How does a small protein grip a surface where greasy side chains sit right beside charged and polar ones? It must cover the hydrocarbon while giving any polar group it buries a partner to replace water. That is the problem posed by our target, a bacterial addiction module antidote protein of the HigA family.

Target sequence: MHIPANRPPTHPGKILKEEFLILMGITQQELANQLKMSYQRISEIVNEKRGISESTALRLAKFFDTSVEFWFNLQRACNLYYAQKKNLKY

We start from a 92-residue minibinder that meets it with two helices.

Starting binder: HNKKLVDLEELLAFKDFLELLEFNTKWLRKNPDDPDDKQKAALEFVYEHHKTFVEEFEELAEKNPGNEELQEIFERISERLPELGALVKEAQ

In silico complex, binder last:
């Protein structure tokens, strides 16, 4: 259900962009400053070019007052989806 | 076959979805300012994203009536989604 067989799960960068940053009126540069992370890294996450590391998940959870597990689970769903697609070749 | 891992991932997805739904609903309730055009588009994404998840999860919850944690999460989702929809509509 939550790792759909026919479509990828929503990337955590999309969730961060649409359901947090744009909705709350927070720019990517403002987020980078608050998390003490480079703008480039935030931009890559938001554009779905980079996943969320454990360190990034902790910083996001602290800033937005979410659970850490929230960000981990989003990234893990993506990782499992693509790992399962690769393993179909074996 | 890892059947237990698949069940865990389903439960974790429900928990994430509930947390996101409650976060967005709470934020919208506390921030009644008129949204700009970008925020309006984001609100549409938020509502459609949550609506899609509820539709997918409703079948799962119906087929797993003995899973108390899953049932509790689904009940909370069912209460909050109409509230989110009303808040999104007011912002449009």
């Amino acid at each position: 259900m939550h790792i759909p067989a026919n479509r990828p799960p929503t990337h955590p960068g999309k969730i961060l962009k649409e359901e947090f940053l744009i909705l709350m009126g927070i720019t990517q540069q403002e987020l980078a400053n608050q998390l003490k992370m480079s703008y480039q890294r935030i931009s890559e996450i938001v554009n779905e070019k980079r996943g969320i590391s454990e360190s990034t998940a902790l910083r996001l959870a602290k800033f937005f007052d979410t659970s850490v597990e929230f960000w981990f689970n989003l990234q893990r769903a993506c990782n499992l989806y693509y790992a399962q697609k690769k393993n179909l070749k074996y | 076959h890892n059947k237990k891992l698949v069940d865990l991932e389903e439960l974790l997805a429900f928990k994430d979805f509930l947390e996101l739904l409650e976060f967005n609903t709470k934020w919208l309730r506390k921030n009644p300012d008129d949204p700009d055009d970008k925020q309006k588009a984001a609100l549409e994404f938020v509502y459609e994203h949550h609506k899609t998840f509820v539709e997918e999860f409703e079948e799962l919850a119906e087929k797993n009536p003995g899973n108390e944690e899953l049932q509790e999460i689904f009940e909370r989702i069912s209460e909050r989604l109409p509230e989110l929809g009303a808040l999104v509509k007011e912002a449009q």

Structures and binding changes alike are computed from models of the interface, not measured. Every mutation is in the binder, and each mutant is compared with the baseline, the best design so far. Take care: both chains have an E19.

## Mutant 1

Binder H50, in helix 2, grazes target E19. Does H50N hurt or help?

It hurts predicted binding. Asparagine grazes the same glutamate, so the contacts do not explain the loss.

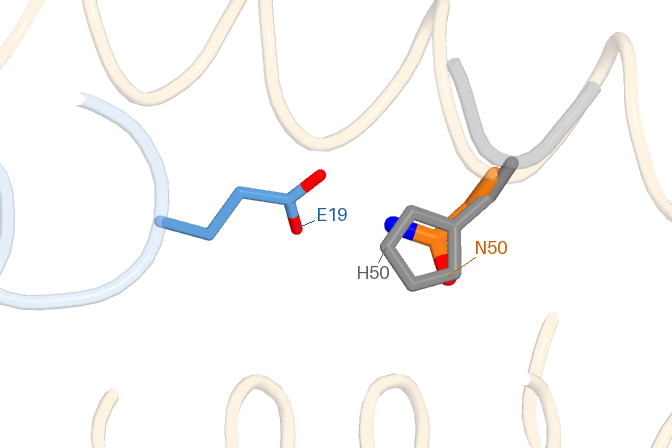
H50N beside target E19, with the old side chain gray, the new one orange and target residues blue. Here and below, any dashes link polar atoms that lie close in one sampled model; the text goes by what most predictions agree on, which may be fewer bonds.

## Mutant 2

Neither binder P35, in a loop, nor F57, in helix 2, steadily touches the target. What does P35F/F57D do to affinity?

It raises predicted affinity and becomes the baseline. F35 brushes target L23, D57 brushes target H2, and binder H50 gains a hydrogen bond to target E19. The interface may settle more snugly, but we cannot credit either mutation alone.

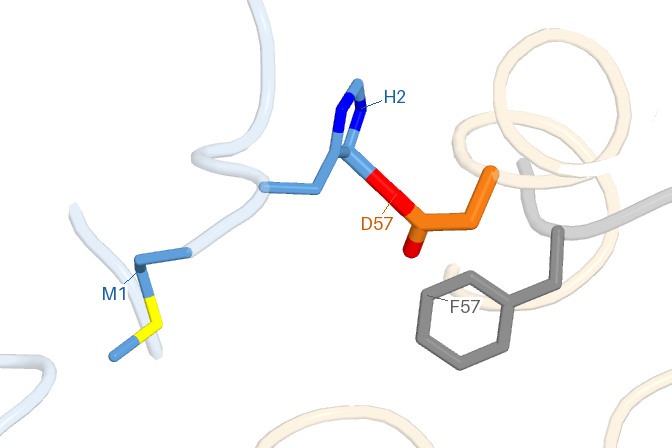
F57D with target M1 and H2.

## Mutant 3

Binder L43, in helix 2, rests against target L23. Should L43H go into an affinity-maturation round?

No; it seems to undermine modelled binding. Histidine still meets target L23, but binder A42 loses touch with it. A polar ring is probably a poorer partner for that leucine.

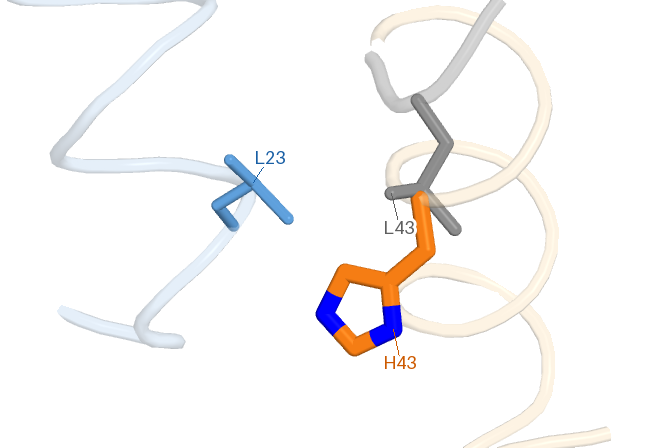
L43H with target L23.

## Mutant 4

In helix 1, binder E10 touches target H2, and binder E19 hydrogen-bonds to target S67. In helix 2, Q39 bonds to the backbone of target L23, and F45 covers target K14, E18 and E19. Does E10Y/E19F/Q39F/F45D help or hurt?

It hurts predicted binding severely, and the model cannot place the binder reliably. Phenylalanine cannot make those hydrogen bonds, and aspartate may be repelled by the target's glutamates, but the causes are tangled.

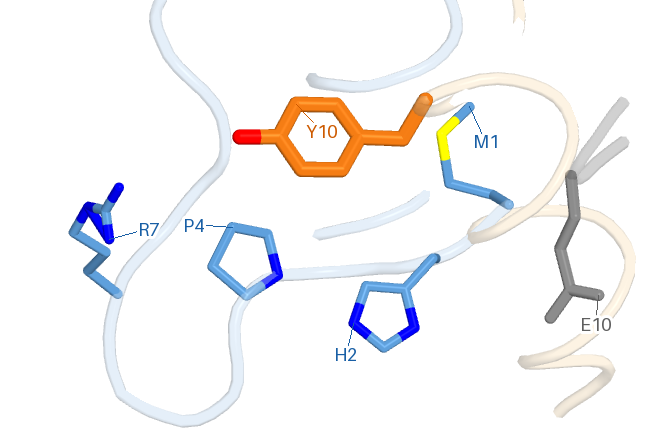
E10Y, laid onto the earlier design's pose, with target M1, H2, P4 and R7.

## Mutant 5

Binder N24, in helix 1, hydrogen-bonds to the backbone of target E19. What happens to affinity with N24L?

Predicted affinity rises, and we carry N24L forward. Leucine only skims target E19 and L23, while binder V46 now reaches target L23 and binder K26 forms a salt bridge with target D65. Perhaps a nonpolar neighbor suits this greasy patch better than a polar amide does.

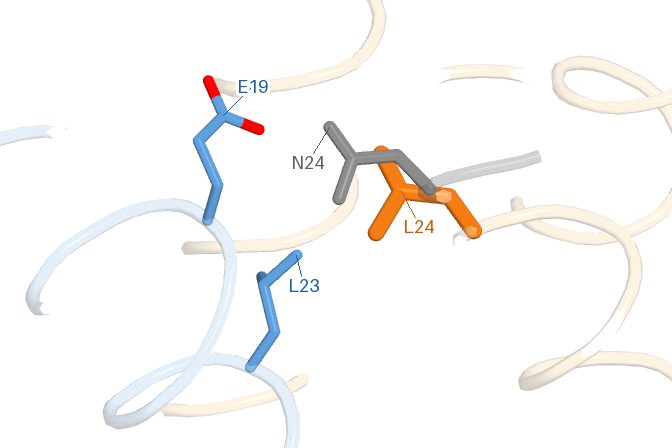
N24L with target E19 and L23.

## Mutant 6

Binder E9, in helix 1, pairs with target R76, and F23 lies against target F20, M24 and F64. Binder L24 and L43 both touch target L23. Is E9N/F23I/L24N/L43M worth taking into maturation?

No; predicted binding weakens. N9 loses the salt bridge, I23 misses target M24 and F64, and M43 keeps its contact. N24 bonds to target E19 again, but undoes our last step. Several of these changes could contribute.

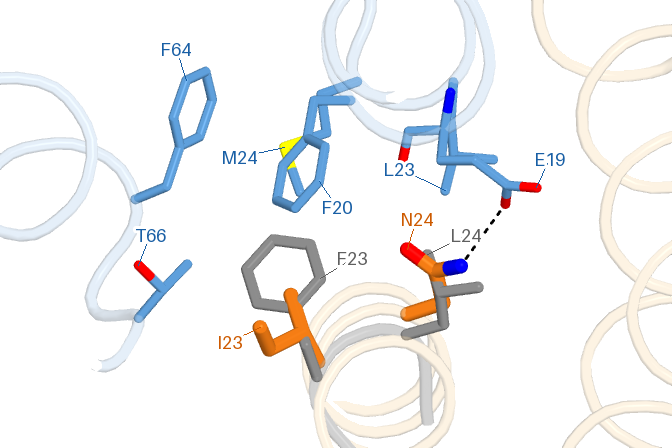
F23I and L24N with target E19, F20, L23, M24, F64 and T66.

## Mutant 7

Binder L5, in a loop, has no steady contact, and L24 skims target E19 and L23. Does L5V/L24K hurt or help?

It hurts predicted binding badly. V5 stays clear, and K24 forms a salt bridge with target E19, but binder V46 and H50 lose their hold on that glutamate. Lysine is the likelier culprit: a new ion pair may not repay the water and contacts it displaces.

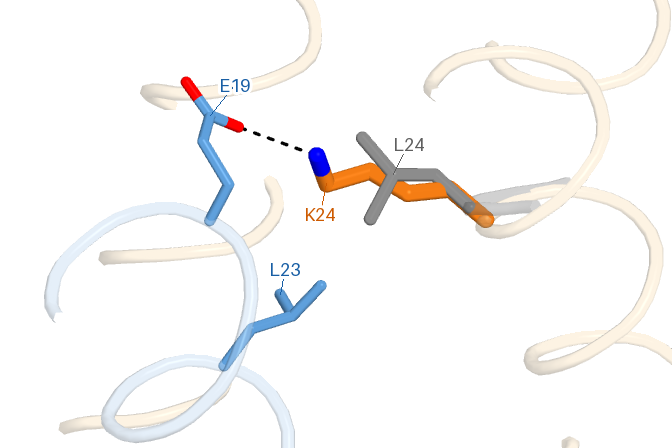
L24K with target E19 and L23.

## Mutant 8

Binder L20, in helix 1, nestles against target E19, F20 and F70, while K63, in helix 2, has no steady partner. What does L20M/K63R do to affinity?

It reduces predicted affinity. M20 keeps the same partners and R63 finds none, though binder F14 leaves target I3. The contacts explain little; flexible methionine may cost more to hold still.

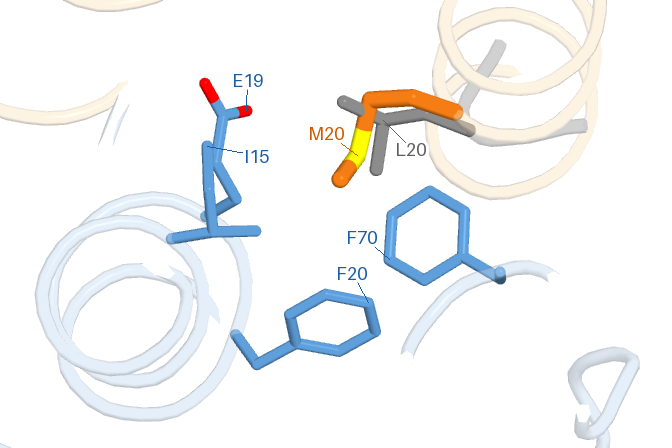
L20M with target I15, E19, F20 and F70.

## Mutant 9

Binder E19 hydrogen-bonds to the backbone and side chain of target S67, and leans on target F70. Should E19D go into maturation?

No; modelled binding falls sharply. Aspartate keeps the charge but makes no steady contact. One methylene shorter, it apparently cannot reach the serine.

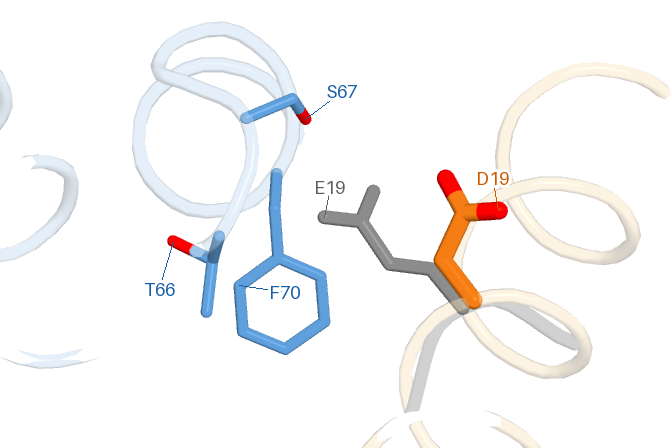
Binder E19D with target T66, S67 and F70.

## Mutant 10

Take the same binder glutamate, bonded to target S67 beside target F70. Does E19L help or hurt?

It hurts predicted binding greatly. Leucine only brushes those residues and cannot hydrogen-bond through its side chain. The position seems to need both reach and a hydrogen-bond acceptor.

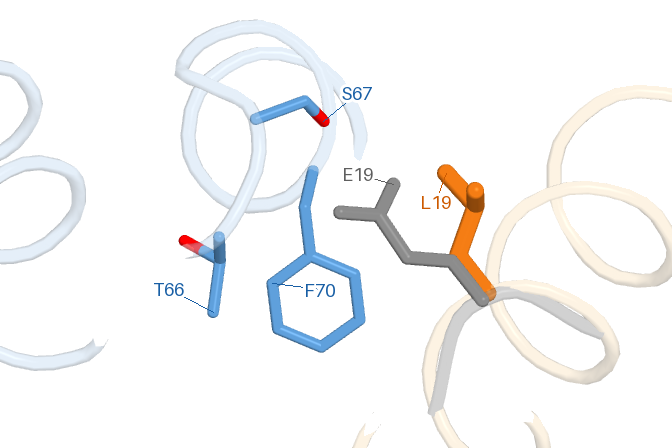
Binder E19L with target T66, S67 and F70.

## Mutant 11

Binder L12, in helix 1, touches target N73, and binder E19 holds target S67. F23 covers target F20, M24 and F64, and V46, in helix 2, meets target E19 and L23. How does affinity respond to L12E/E19K/F23Y/V46A?

Predicted affinity drops steeply, and the binder shifts. Y23 bonds to the backbone of target F64, but E12 and K19 only graze the target, and A46 misses target L23. Losing the bonds to target S67 could account for much of this.

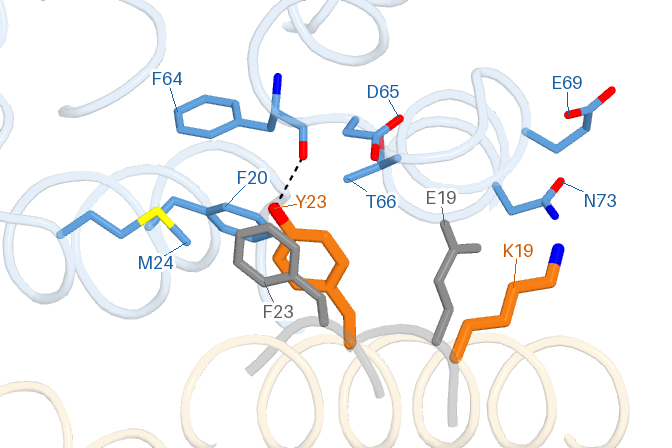
Binder F23Y and E19K with target residues including F20, M24, F64 and T66.

## Mutant 12

Binder D16, in helix 1, lies against target F70 and hydrogen-bonds to target N73. Does D16N belong in maturation?

It is optional; predicted binding is about the same, so the baseline stays. Asparagine keeps the bond to target N73 and adds one to the backbone of target F70. The charge appears dispensable here.

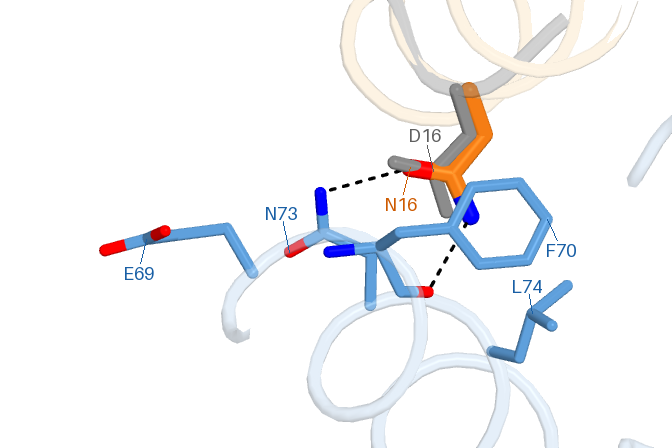
D16N with target E69, F70, N73 and L74.

## Mutant 13

Binder D16 bonds to target N73. In helix 2, F53 touches target I3, while K38 and K63 lack steady contacts. Does D16S/K38R/F53W/K63L hurt or help?

It hurts predicted binding. R38 finds target I22, W53 moves to target M1 and H2, and L63 stays clear. S16 bonds to the backbone of target F70 but lets go of target N73, one possible reason for the loss.

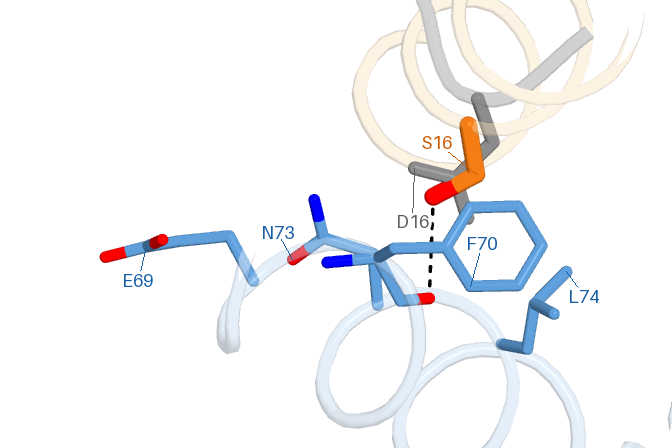
D16S with target E69, F70, N73 and L74.

## Mutant 14

Binder L12 touches target N73, binder E19 holds target S67, and F23 covers target F20, M24 and F64. Binder L60, in helix 2, has no steady partner. What does L12F/E19R/F23M/L60W do to affinity?

It greatly reduces predicted affinity, leaving no reliable placement. Arginine cannot replace glutamate as a hydrogen-bond acceptor, a likely cause, though the other mutations may contribute.

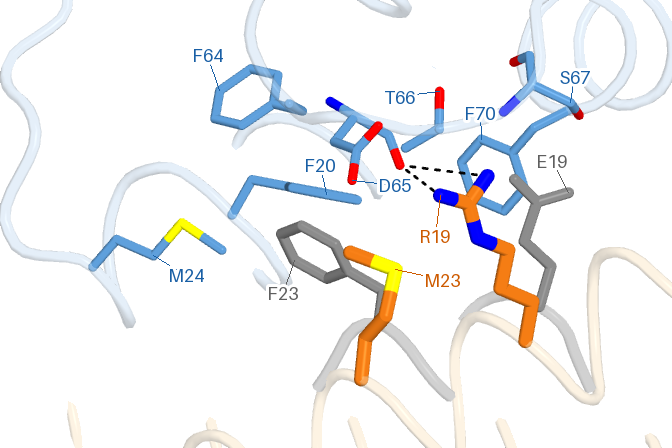
Binder E19R and F23M with target residues including F20, M24, S67 and F70.

## Mutant 15

Binder L12 and D16 both meet target N73. Neither K4, in a loop, nor H49, in helix 2, has a steady contact in this baseline. Should K4R/L12T/D16N/H49R go into maturation?

Yes; it seems to boost modelled binding and becomes the baseline. R4 stays clear, T12 still touches target N73, and N16 bonds as it did alone. R49 forms salt bridges with target E18 and E19, despite the like charge of target K14 nearby. Those bridges are a plausible cause, though H49R is never tested alone.

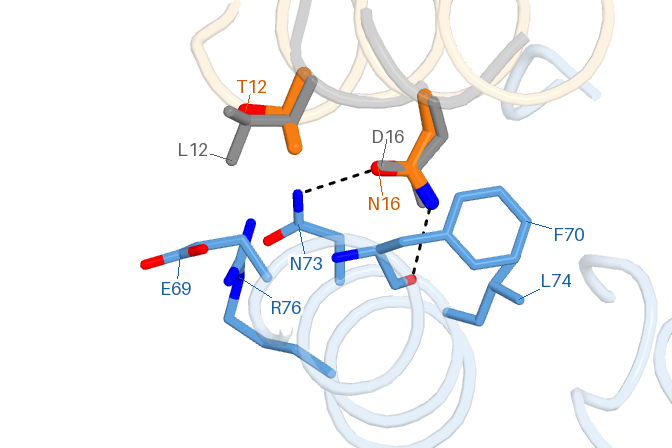
D16N and L12T with target E69, F70, N73, L74 and R76.

## Mutant 16

Binder T12 and N16 meet target N73. In helix 2, E56 and D57 now hydrogen-bond to target H2, and E56 pairs with target R7. Does T12N/N16M/E56Q/D57H help or hurt?

It hurts predicted binding. N12 only brushes target R76, M16 makes contact without hydrogen bonds, and Q56 and H57 lose their grip. Polar contacts vanish in both helices, and either loss could matter.

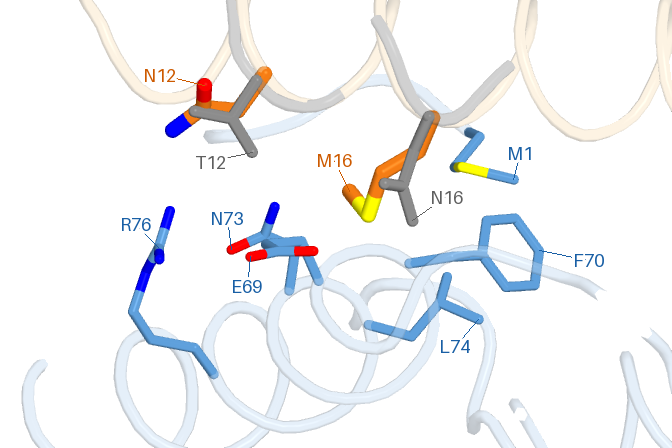
N16M and T12N with target residues including F70, N73, L74 and R76.

## Mutant 17

Binder T12 touches target N73, F14 touches target H2, and L20 lies against target M1, E19, F20 and F70. Binder K38 grazes target I22. Where does T12V/F14G/L20M/K38E take affinity?

Predicted affinity goes down. V12 keeps its partner and E38 settles against target I22, but G14 only skims target M1, and M20 loses it. Thinner packing around the target's N-terminus may be responsible, and glycine may also loosen helix 1.

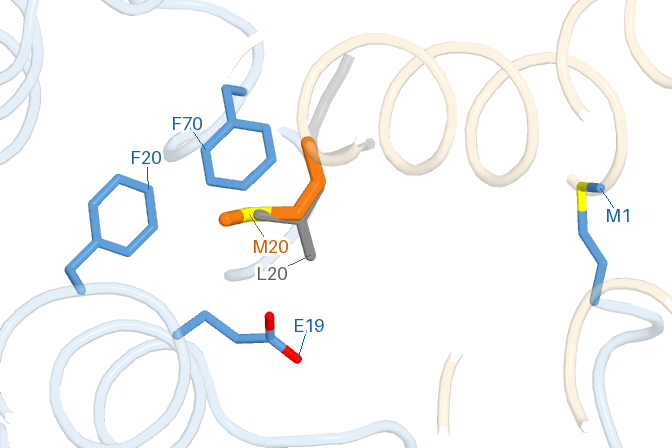
L20M with target M1, E19, F20 and F70.

## Mutant 18

Binder E9 pairs with target R76 and touches target L80, while binder E19 holds target S67. Is E9D/E19D one for maturation?

No; it seems to weaken modelled binding. D9 only grazes target L80, and D19 only grazes target S67 and F70. The salt bridge and hydrogen bonds are gone, probably because aspartate is too short.

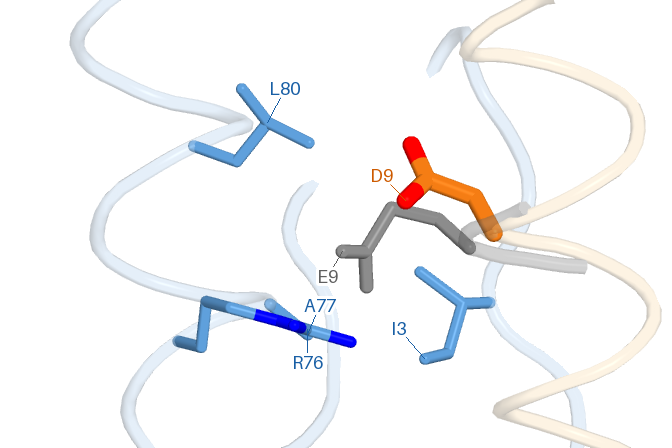
E9D with target I3, R76, A77 and L80.

## What does this target want?

The best design is mutant 15, predicted to bind far better than the start. It carries K4R/L12T/D16N/N24L/P35F/H49R/F57D, and its modelled interface is a confident one.

Final binder: HNKRLVDLEELTAFKNFLELLEFLTKWLRKNPDDFDDKQKAALEFVYERHKTFVEEDEELAEKNPGNEELQEIFERISERLPELGALVKEAQ

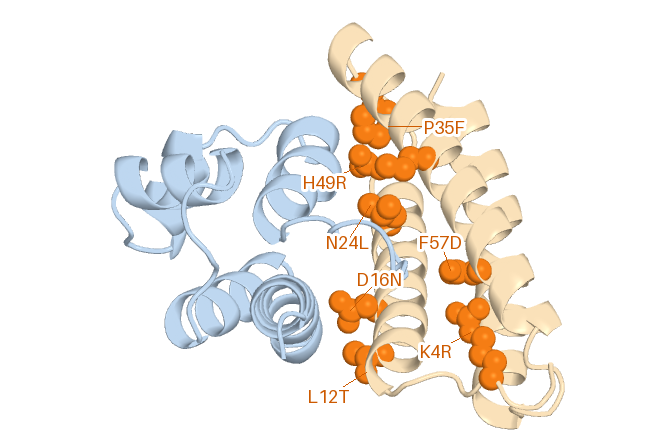
The final complex, with the target pale blue, the binder pale orange and side chains that differ from the start as orange spheres.

Above all, the predictions favor glutamate at binder position 19, long enough to hydrogen-bond to target S67. Every mutant replacing it fares worse. At binder 16, aspartate or asparagine serves to hold target N73.

Against the greasy patch of target F20, L23, M24 and F70, the predictions favor nonpolar side chains, with direct evidence for binder L24 and L43. Binder L20, F23, W27 and V46 complete that covering.

Around it, the favored design matches charges: binder E9 with target R76, binder R49 with target E18 and E19, and binder E56 with target R7. Binder E56 and D57 also bond to target H2, and binder H50 to target E19. Of these binder positions, only 50 is tested alone, and histidine beats asparagine there.

The predictions argue against shortening the glutamates that reach across the interface, putting polar or charged groups beside target L23, and adding a salt bridge at the expense of the contacts around it.